The starting design is a 69-residue minibinder with three helices and a short strand, set against a bacterial malic enzyme N-terminal domain-containing protein. Nothing here comes from an assay: the structures and all effects on binding are a model's predictions.

Target sequence: MSTNNSLEYRRRHRGVIGIDCKIPIKDESILSLVYTPGVAEPALKIAENPVNAFKYTCRGNTIAIVTDGSRVLGLGNLGARAAMPVMEGKSVIFKTFGGIDAIPICLETQNTEEIIRVVTAISPTFGAICLEDIAAPKCFTIQHECHRKF

Starting design: RRLRYDEAYAPDPEKLAKLFAKMSIDQMRGIARFLREQLDIIIVDGYSSISDNLEIAAEALEDEARRRE

Structure prediction before any mutation:
């Protein structure tokens, strides 16, 4: 077994994406700005006008890559968990070439109406949503209904 | 729309140029196609610069592939 095959590469790194903190916490004054109590200021500004989330949070450069695992690559209905490495690969492309933070959201449910409700409910975190590897024809219904709500 | 996108989100140009130098034309075109397909289906909040960033990324890959032909 090669130590550089795709399976070993993913095992060694524990996937190919992660979370990075933009601000190093070098002292107590910085911690107080990014956490309690300083975080109250941007929170209150966003509560007053939700558009401020695009100014004061990472939302404006963050997308959700949403799948239910029902049409993974061309392999069919492999389920949410098996879709994760495929969504991670797409996330790498978004970040590497576009500088965009793309977060995989792999849904246990494959029910059309439940997916629409979940996507709607999580949408405040994201500046955009990409629906990926969801089987036809429901993918078209989900796309249409989510687009209408945004 | 370039004035709307925040350059702090853009990839490091030196890193990107080094990566392009190691890619084939087919790789660059395949990734550009992926990004353009995302532009067609992405559901964007109107206050986001994400579409502009995706378009610029696809254009950079396409331009570099064309220069090498």
């Amino acid at each position: 077994m090669s130590t550089n095959n795709s399976l070993e590469y993913r095992r060694r790194h524990r996937g190919v994406i992660g979370i990075d903190c933009k601000i190093p916490i070098k002292d107590e004054s910085i911690l107080s700005l990014v956490y309690t109590p300083g975080v109250a200021e941007p929170a209150l500004k966003i509560a007053e006008n939700p558009v401020n989330a695009f100014k004061y949070t990472c939302r404006g450069n963050t997308i959700a890559i949403v799948t239910d695992g029902s049409r993974v690559l061309g392999l069919g209905n492999l389920g949410a968990r098996a879709a994760m490495p495929v969504m991670e690969g797409k996330s790498v492309i978004f970040k590497t070439f576009g500088g965009i933070d793309a977060i995989p959201i792999c849904l246990e449910t494959q029910n059309t109406e439940e997916i629409i409700r979940v996507v709607t409910a999580i949408s405040p975190t994201f500046g955009a949503i990409c629906l990926e590897d969801i089987a036809a024809p429901k993918c078209f219904t989900i796309q249409h209904e989510c687009h209408r709500k945004f | 729309r370039r004035l709307r996108y925040d350059e702090a989100y853009a990839p490091d140009p030196e890193k990107l140029a080094k990566l392009f130098a190691k890619m084939s034309i087919d790789q660059m075109r395949g990734i550009a196609r992926f990004l353009r397909e995302q532009l067609d289906i992405i559901i964007v909040d109107g206050y986001s610069s994400i579409s502009d960033n995706l378009e610029i990324a696809a254009e950079a890959l396409e331009d570099e592939a064309r220069r090498r032909e």

The binder's helices gather hydrophobic side chains around Ile93, Phe94 and Phe97 of a target helix. Its strand pairs with the target backbone at Ile129, and the following loop reaches target Phe54 and Arg59.

## Variant 1

Leu35→Phe/Tyr47→Trp is evaluated for its effect on binding, and the prediction is favorable. In helix 2, Leu35 only grazes target Ile93 and Phe97, whereas phenylalanine rests against both, plus Phe94 and Gly98. The loop's Trp47 keeps tyrosine's partners, target Val51 and Phe54. Fuller hydrophobic packing at 35 is the likelier explanation, though neither substitution is tested alone. This becomes the working design.

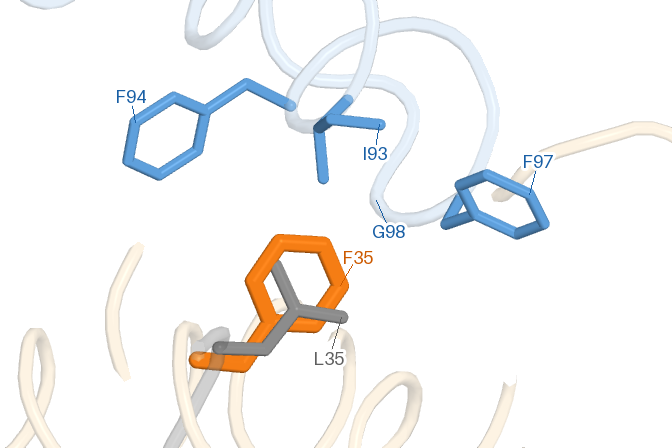
Leu35→Phe, with the old side chain gray, the new one orange, and target Ile93, Phe94, Phe97 and Gly98 blue. Dashes in these pictures mark polar contacts in a single prediction; the description keeps to bonds found in a majority of the models.

## Variant 2

Ile43→Leu/Ala57→Leu is expected to lower affinity sharply. On the strand, Leu43 retains isoleucine's contacts and adds target Leu131. In helix 3, Leu57 presses on target Gly98, while binder Pro11, Phe35 and Leu61 each lose a contact nearby. The extra bulk may crowd these neighbors off the target. Neither substitution is kept.

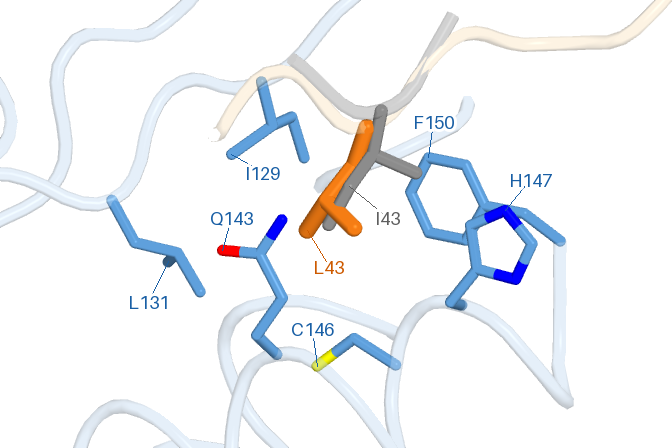
Ile43→Leu among target Ile129, Leu131, Cys146, His147 and Phe150.

## Variant 3

According to the structural model, Phe34→Ser/Ile42→Val decreases binding. Serine in helix 2 cannot replace the ring that lies across target Lys90, Ile93 and Phe94, and the shorter valine loosens the strand's hold on target Ala128 and Cys130. Both remove nonpolar surface, a plausible cause of the decline, and the working design stands.

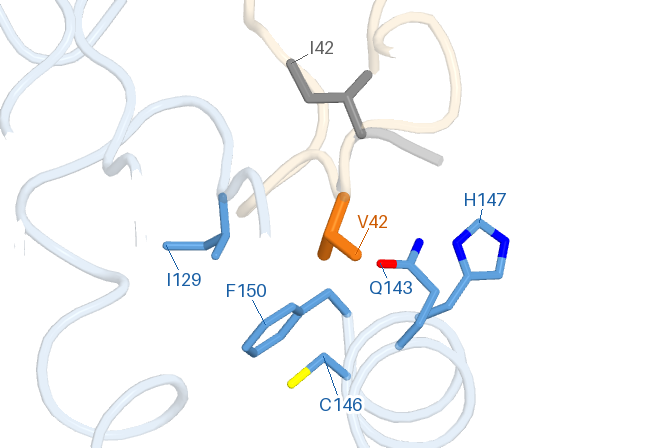
Ile42→Val near target Ile129, His147 and Phe150, with the old binder overlaid on the new pose.

## Variant 4

For Phe20→Val/Ile41→Met, the computed effect on binding is unfavorable. Valine in helix 1 falls short of target Phe97, removing a contact between aromatic rings. Met41 on the strand trades a hydrogen bond to target Gln143 for packing against Gln143 and Phe140. Either change could be responsible, and both are dropped.

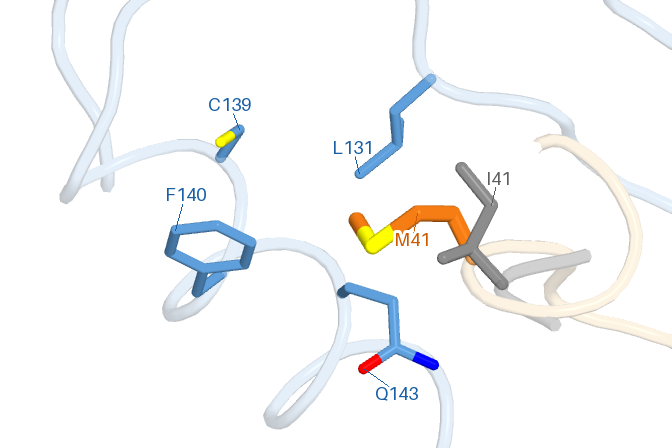
Ile41→Met beside target Leu131, Cys139, Phe140 and Gln143.

## Variant 5

Asp45→Gly/Ser48→Glu, in the loop after the strand, is expected to lower affinity. Glycine preserves the backbone hydrogen bond with target Gly127 but gives up the salt bridge to Arg59 and the contact with Phe54. Glu48 finds no lasting partner, so its charge apparently cannot stand in for the aspartate's. The pair is set aside.

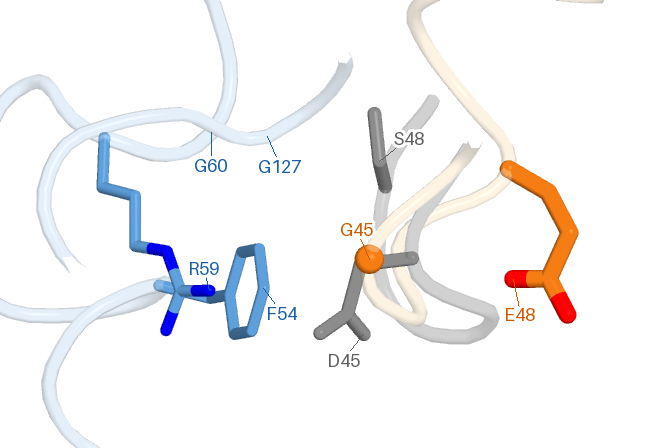
Asp45→Gly/Ser48→Glu with target Phe54, Arg59, Gly60 and Gly127.

## Variant 6

In the model, Ser49→Thr/Ala57→Leu, both in helix 3, greatly decreases binding. Position 49 has only a glancing contact with target Gly60 to lose. Leu57 again meets target Gly98 as binder Phe35 leaves it, and binder Phe20 parts from target Phe97. The repetition points toward crowding at 57. The working design is unchanged.

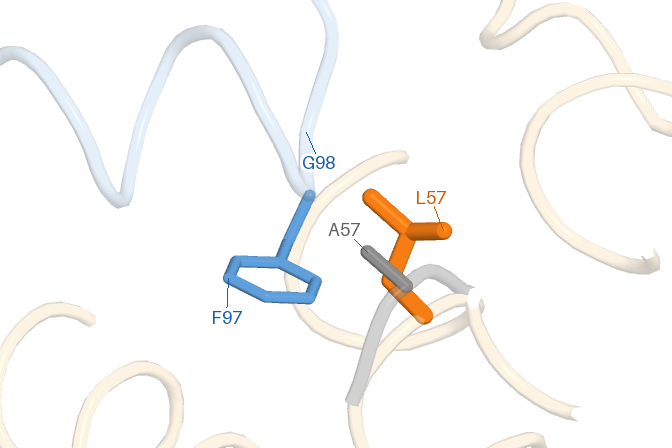
Ala57→Leu beside target Phe97 and Gly98.

## Variant 7

Tyr9→Phe/Ala57→Leu is evaluated, and the binding prediction is strongly unfavorable. In the opening loop, either ring at 9 lies against target Asn61. Leu57 once more takes binder Phe35's place on target Gly98. Similar declines with three different companions make this leucine the probable cause, and the variant is discarded.

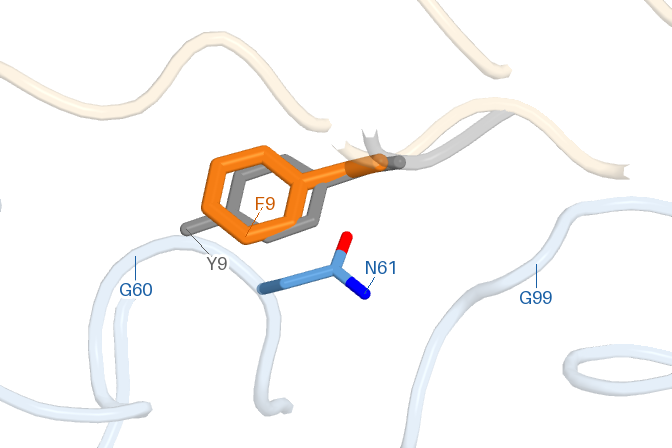
Tyr9→Phe near target Gly60, Asn61 and Gly99.

## Variant 8

Tyr9→Ala/Ser48→Ala is expected to leave affinity about the same. Ala9 merely brushes target Asn61 and Gly99, and Ala48 loses serine's contact with target Gly127. Both original loop side chains therefore seem dispensable, despite touching the target. With no clear gain, the working design stays.

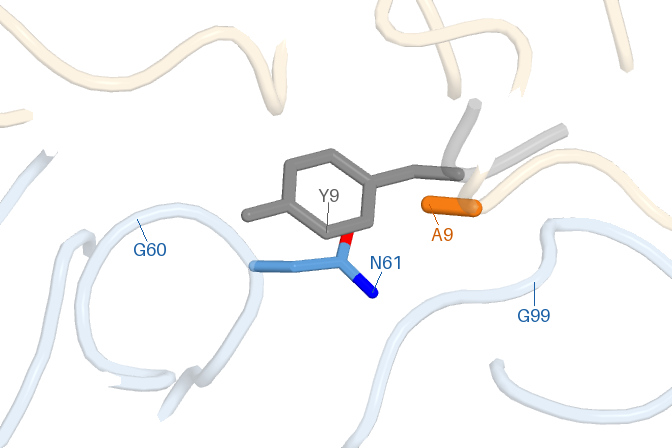
Tyr9→Ala with target Gly60, Asn61 and Gly99.

## Variant 9

According to the model, Tyr9→Glu/Pro11→His decreases binding. In the opening loop, Glu9 leaves target Asn61, and His11 keeps target Gly98 but not Gly99. Binder Leu16 and Phe20 also come away from target Phe97. Since alanine appears tolerated at 9, the new charge or the loss of rigid proline is more suspect than the missing ring. Neither substitution is retained.

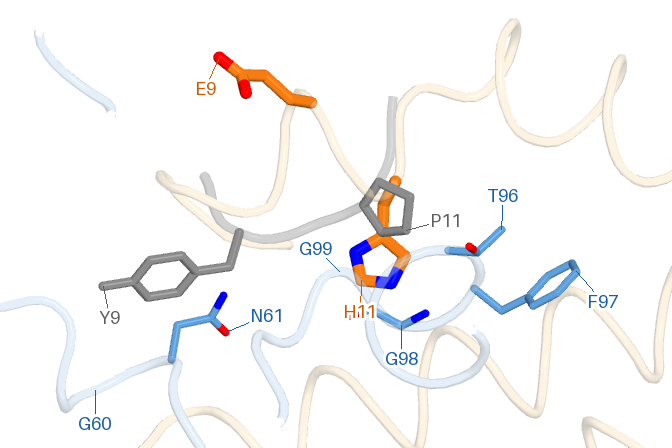
Tyr9→Glu/Pro11→His near target Asn61, Phe97, Gly98 and Gly99.

## Variant 10

For Phe20→Val/Phe34→Glu, the predicted effect on binding is very unfavorable. Val20 again misses target Phe97. Glu34 forms a salt bridge with target Lys90 but abandons Ile93 and Phe94. A charge pair, which competes with water, seems poor compensation for two aromatic rings on a hydrophobic patch. The variant is dropped.

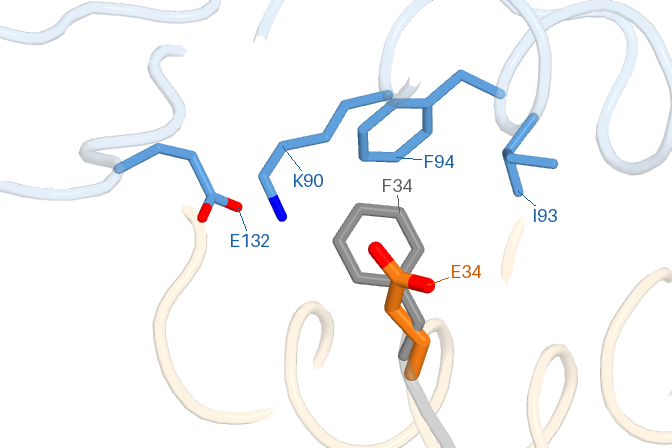
Phe34→Glu with target Lys90, Ile93, Phe94 and Glu132.

## Variant 11

Gln38→Ala/Ile43→Phe is expected to leave affinity roughly intact. In the loop before the strand, Ala38 still touches target Phe94 but cannot hydrogen-bond to Glu132. Phe43 loses the backbone bond to target Ile129 and the close packing around Cys146. The contacts do not explain why this costs so little. The working design is retained.

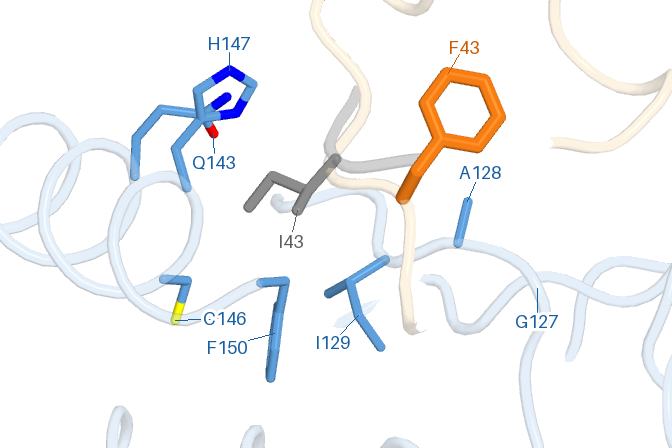
Ile43→Phe near target Gly127, Ala128, Ile129, Cys146 and Phe150.

## Variant 12

The model indicates that Phe20→Lys/Phe35→Met decreases binding. Lys20 loses target Phe97, while Met35 keeps that contact but relinquishes target Ile93, Phe94 and Gly98. Flexible chains probably cover this patch less well than broad rings, and both phenylalanines stay.

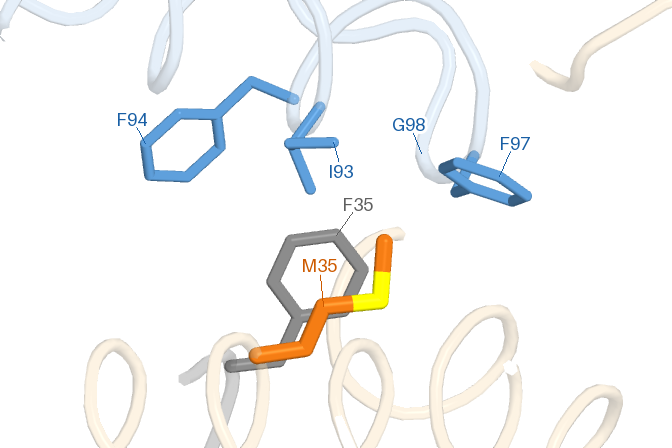
Phe35→Met beside target Ile93, Phe94, Phe97 and Gly98.

## Variant 13

Met23→Phe/Ser48→Gly is assessed for binding, and the computed call is unfavorable. Loop position 23 touches target Phe97 either way. Gly48 loses target Gly127, as does the backbone hydrogen bond from binder Asp45, and binder Pro11 leaves target Gly98 and Gly99. Glycine may slacken its loop more than alanine does, or the new ring may shift its neighbors. Neither is kept.

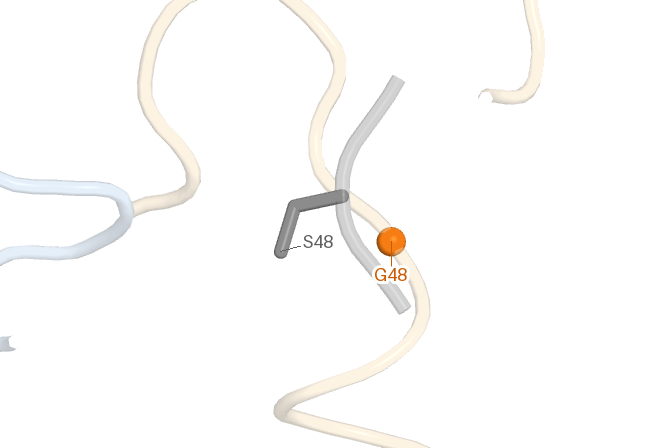
Ser48→Gly, with the old binder overlaid on the new pose.

## Variant 14

Trp47→Glu/Ile50→Val is expected to make little difference to affinity. Glutamate still lies against target Val51 and Phe54, suggesting that position 47 needs no ring. In helix 3, Val50 keeps target Asn61 and Ile63 and exchanges Gly127 and Ala128 for Ile100, plausibly an even trade. The working design stands.

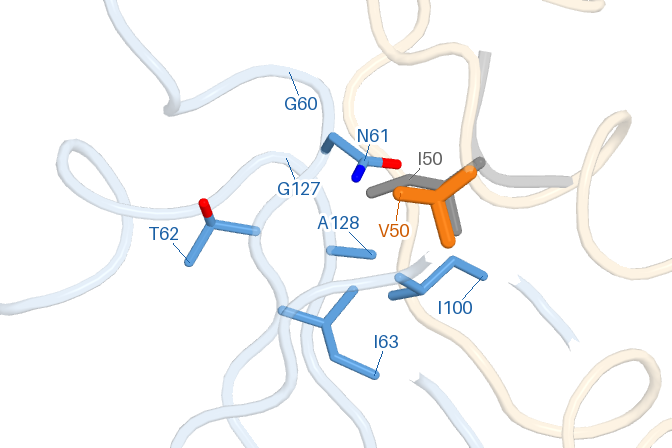
Ile50→Val among target Asn61, Ile63, Ile100, Gly127 and Ala128.

## Variant 15

According to the structural model, Gln38→Lys/Asp40→Asn increases binding. Loop position 38 gives up target Phe94 and Glu132, and both it and binder Leu39 make backbone hydrogen bonds to target His147. Where Asp40 has no stable partner, neutral Asn40 pairs backbones with target Leu131 and hydrogen-bonds to Gln143.

The strand appears to slide: binder Ile42 takes over from Ile43 in pairing with target Ile129, and binder Ile41 settles on target Phe94 and Cys130. This rearrangement may explain the gain, which cannot be assigned to either substitution. Both enter the working design.

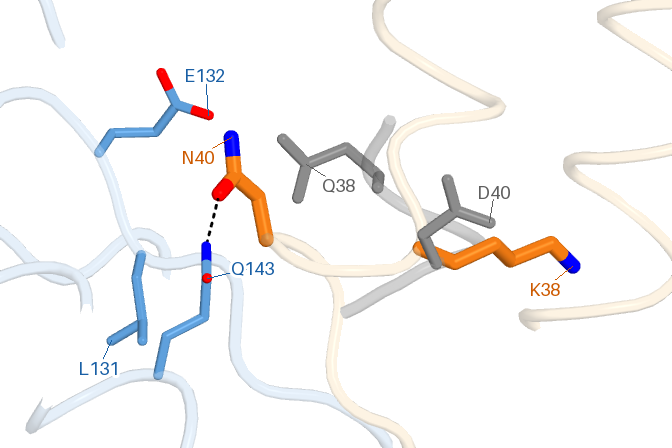
Gln38→Lys/Asp40→Asn near target Leu131, Glu132 and Gln143, with the old binder overlaid on the new pose.

## Variant 16

For Phe35→Trp/Ala57→Ser, the binding prediction is strongly unfavorable. Trp35 keeps phenylalanine's partners, and Ser57 adds a hydrogen bond to the backbone of target Phe97. Binder Lys38 gains a salt bridge with target Glu132, but binder Leu39 and Asn40 lose their bonds to target His147 and Leu131. Added bulk or polarity in a tight space may disturb the fit. Neither substitution is adopted.

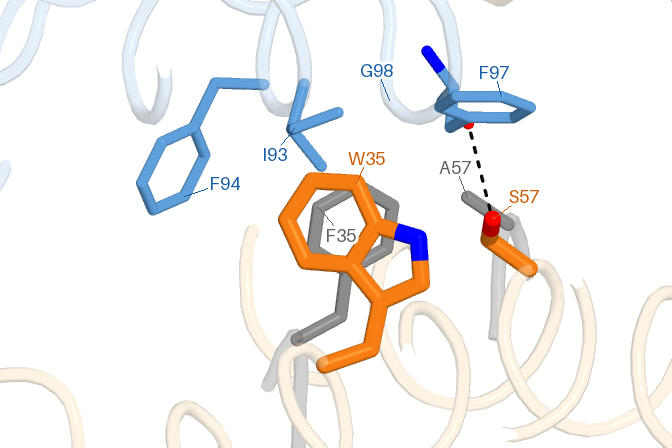
Phe35→Trp/Ala57→Ser beside target Ile93, Phe94, Phe97 and Gly98.

## What the target wants

The best design by prediction is variant 15, carrying Leu35→Phe/Gln38→Lys/Asp40→Asn/Tyr47→Trp. It improves on the start, and its interface is modelled with confidence.

Final design: RRLRYDEAYAPDPEKLAKLFAKMSIDQMRGIARFFREKLNIIIVDGWSSISDNLEIAAEALEDEARRRE

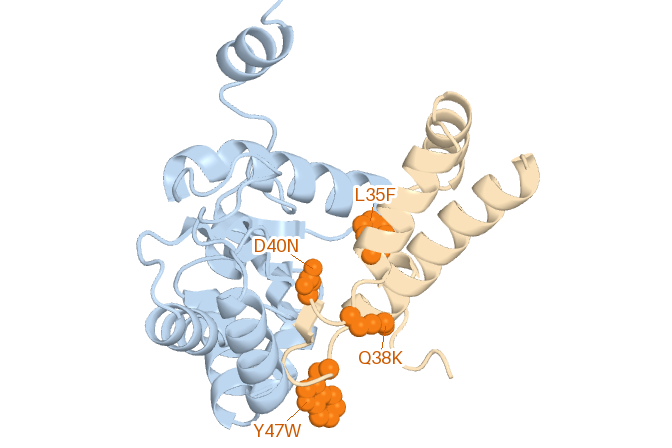
The final complex, with the target pale blue, the binder pale orange and side chains that differ from the start as orange spheres.

The predictions favor a hydrophobic enclosure for target Ile93, Phe94 and Phe97, built from phenylalanines at binder positions 20, 34 and 35, with Pro11 alongside and a small alanine at 57. They also favor backbone pairing from binder Asn40, Ile42 and Val44 to target Leu131, Ile129 and Gly127, with Lys38 in the preceding loop. An acidic Asp45 facing target Arg59 and a branched nonpolar residue at binder position 50 complete the interface. Binder positions 9, 47 and 48 appear more accommodating.

Because the substitutions come in pairs, these preferences are inferences. They argue against enlarging Ala57, removing the charge at 45, or replacing the binder's central phenylalanines with smaller or charged residues, even when a new contact comes in return.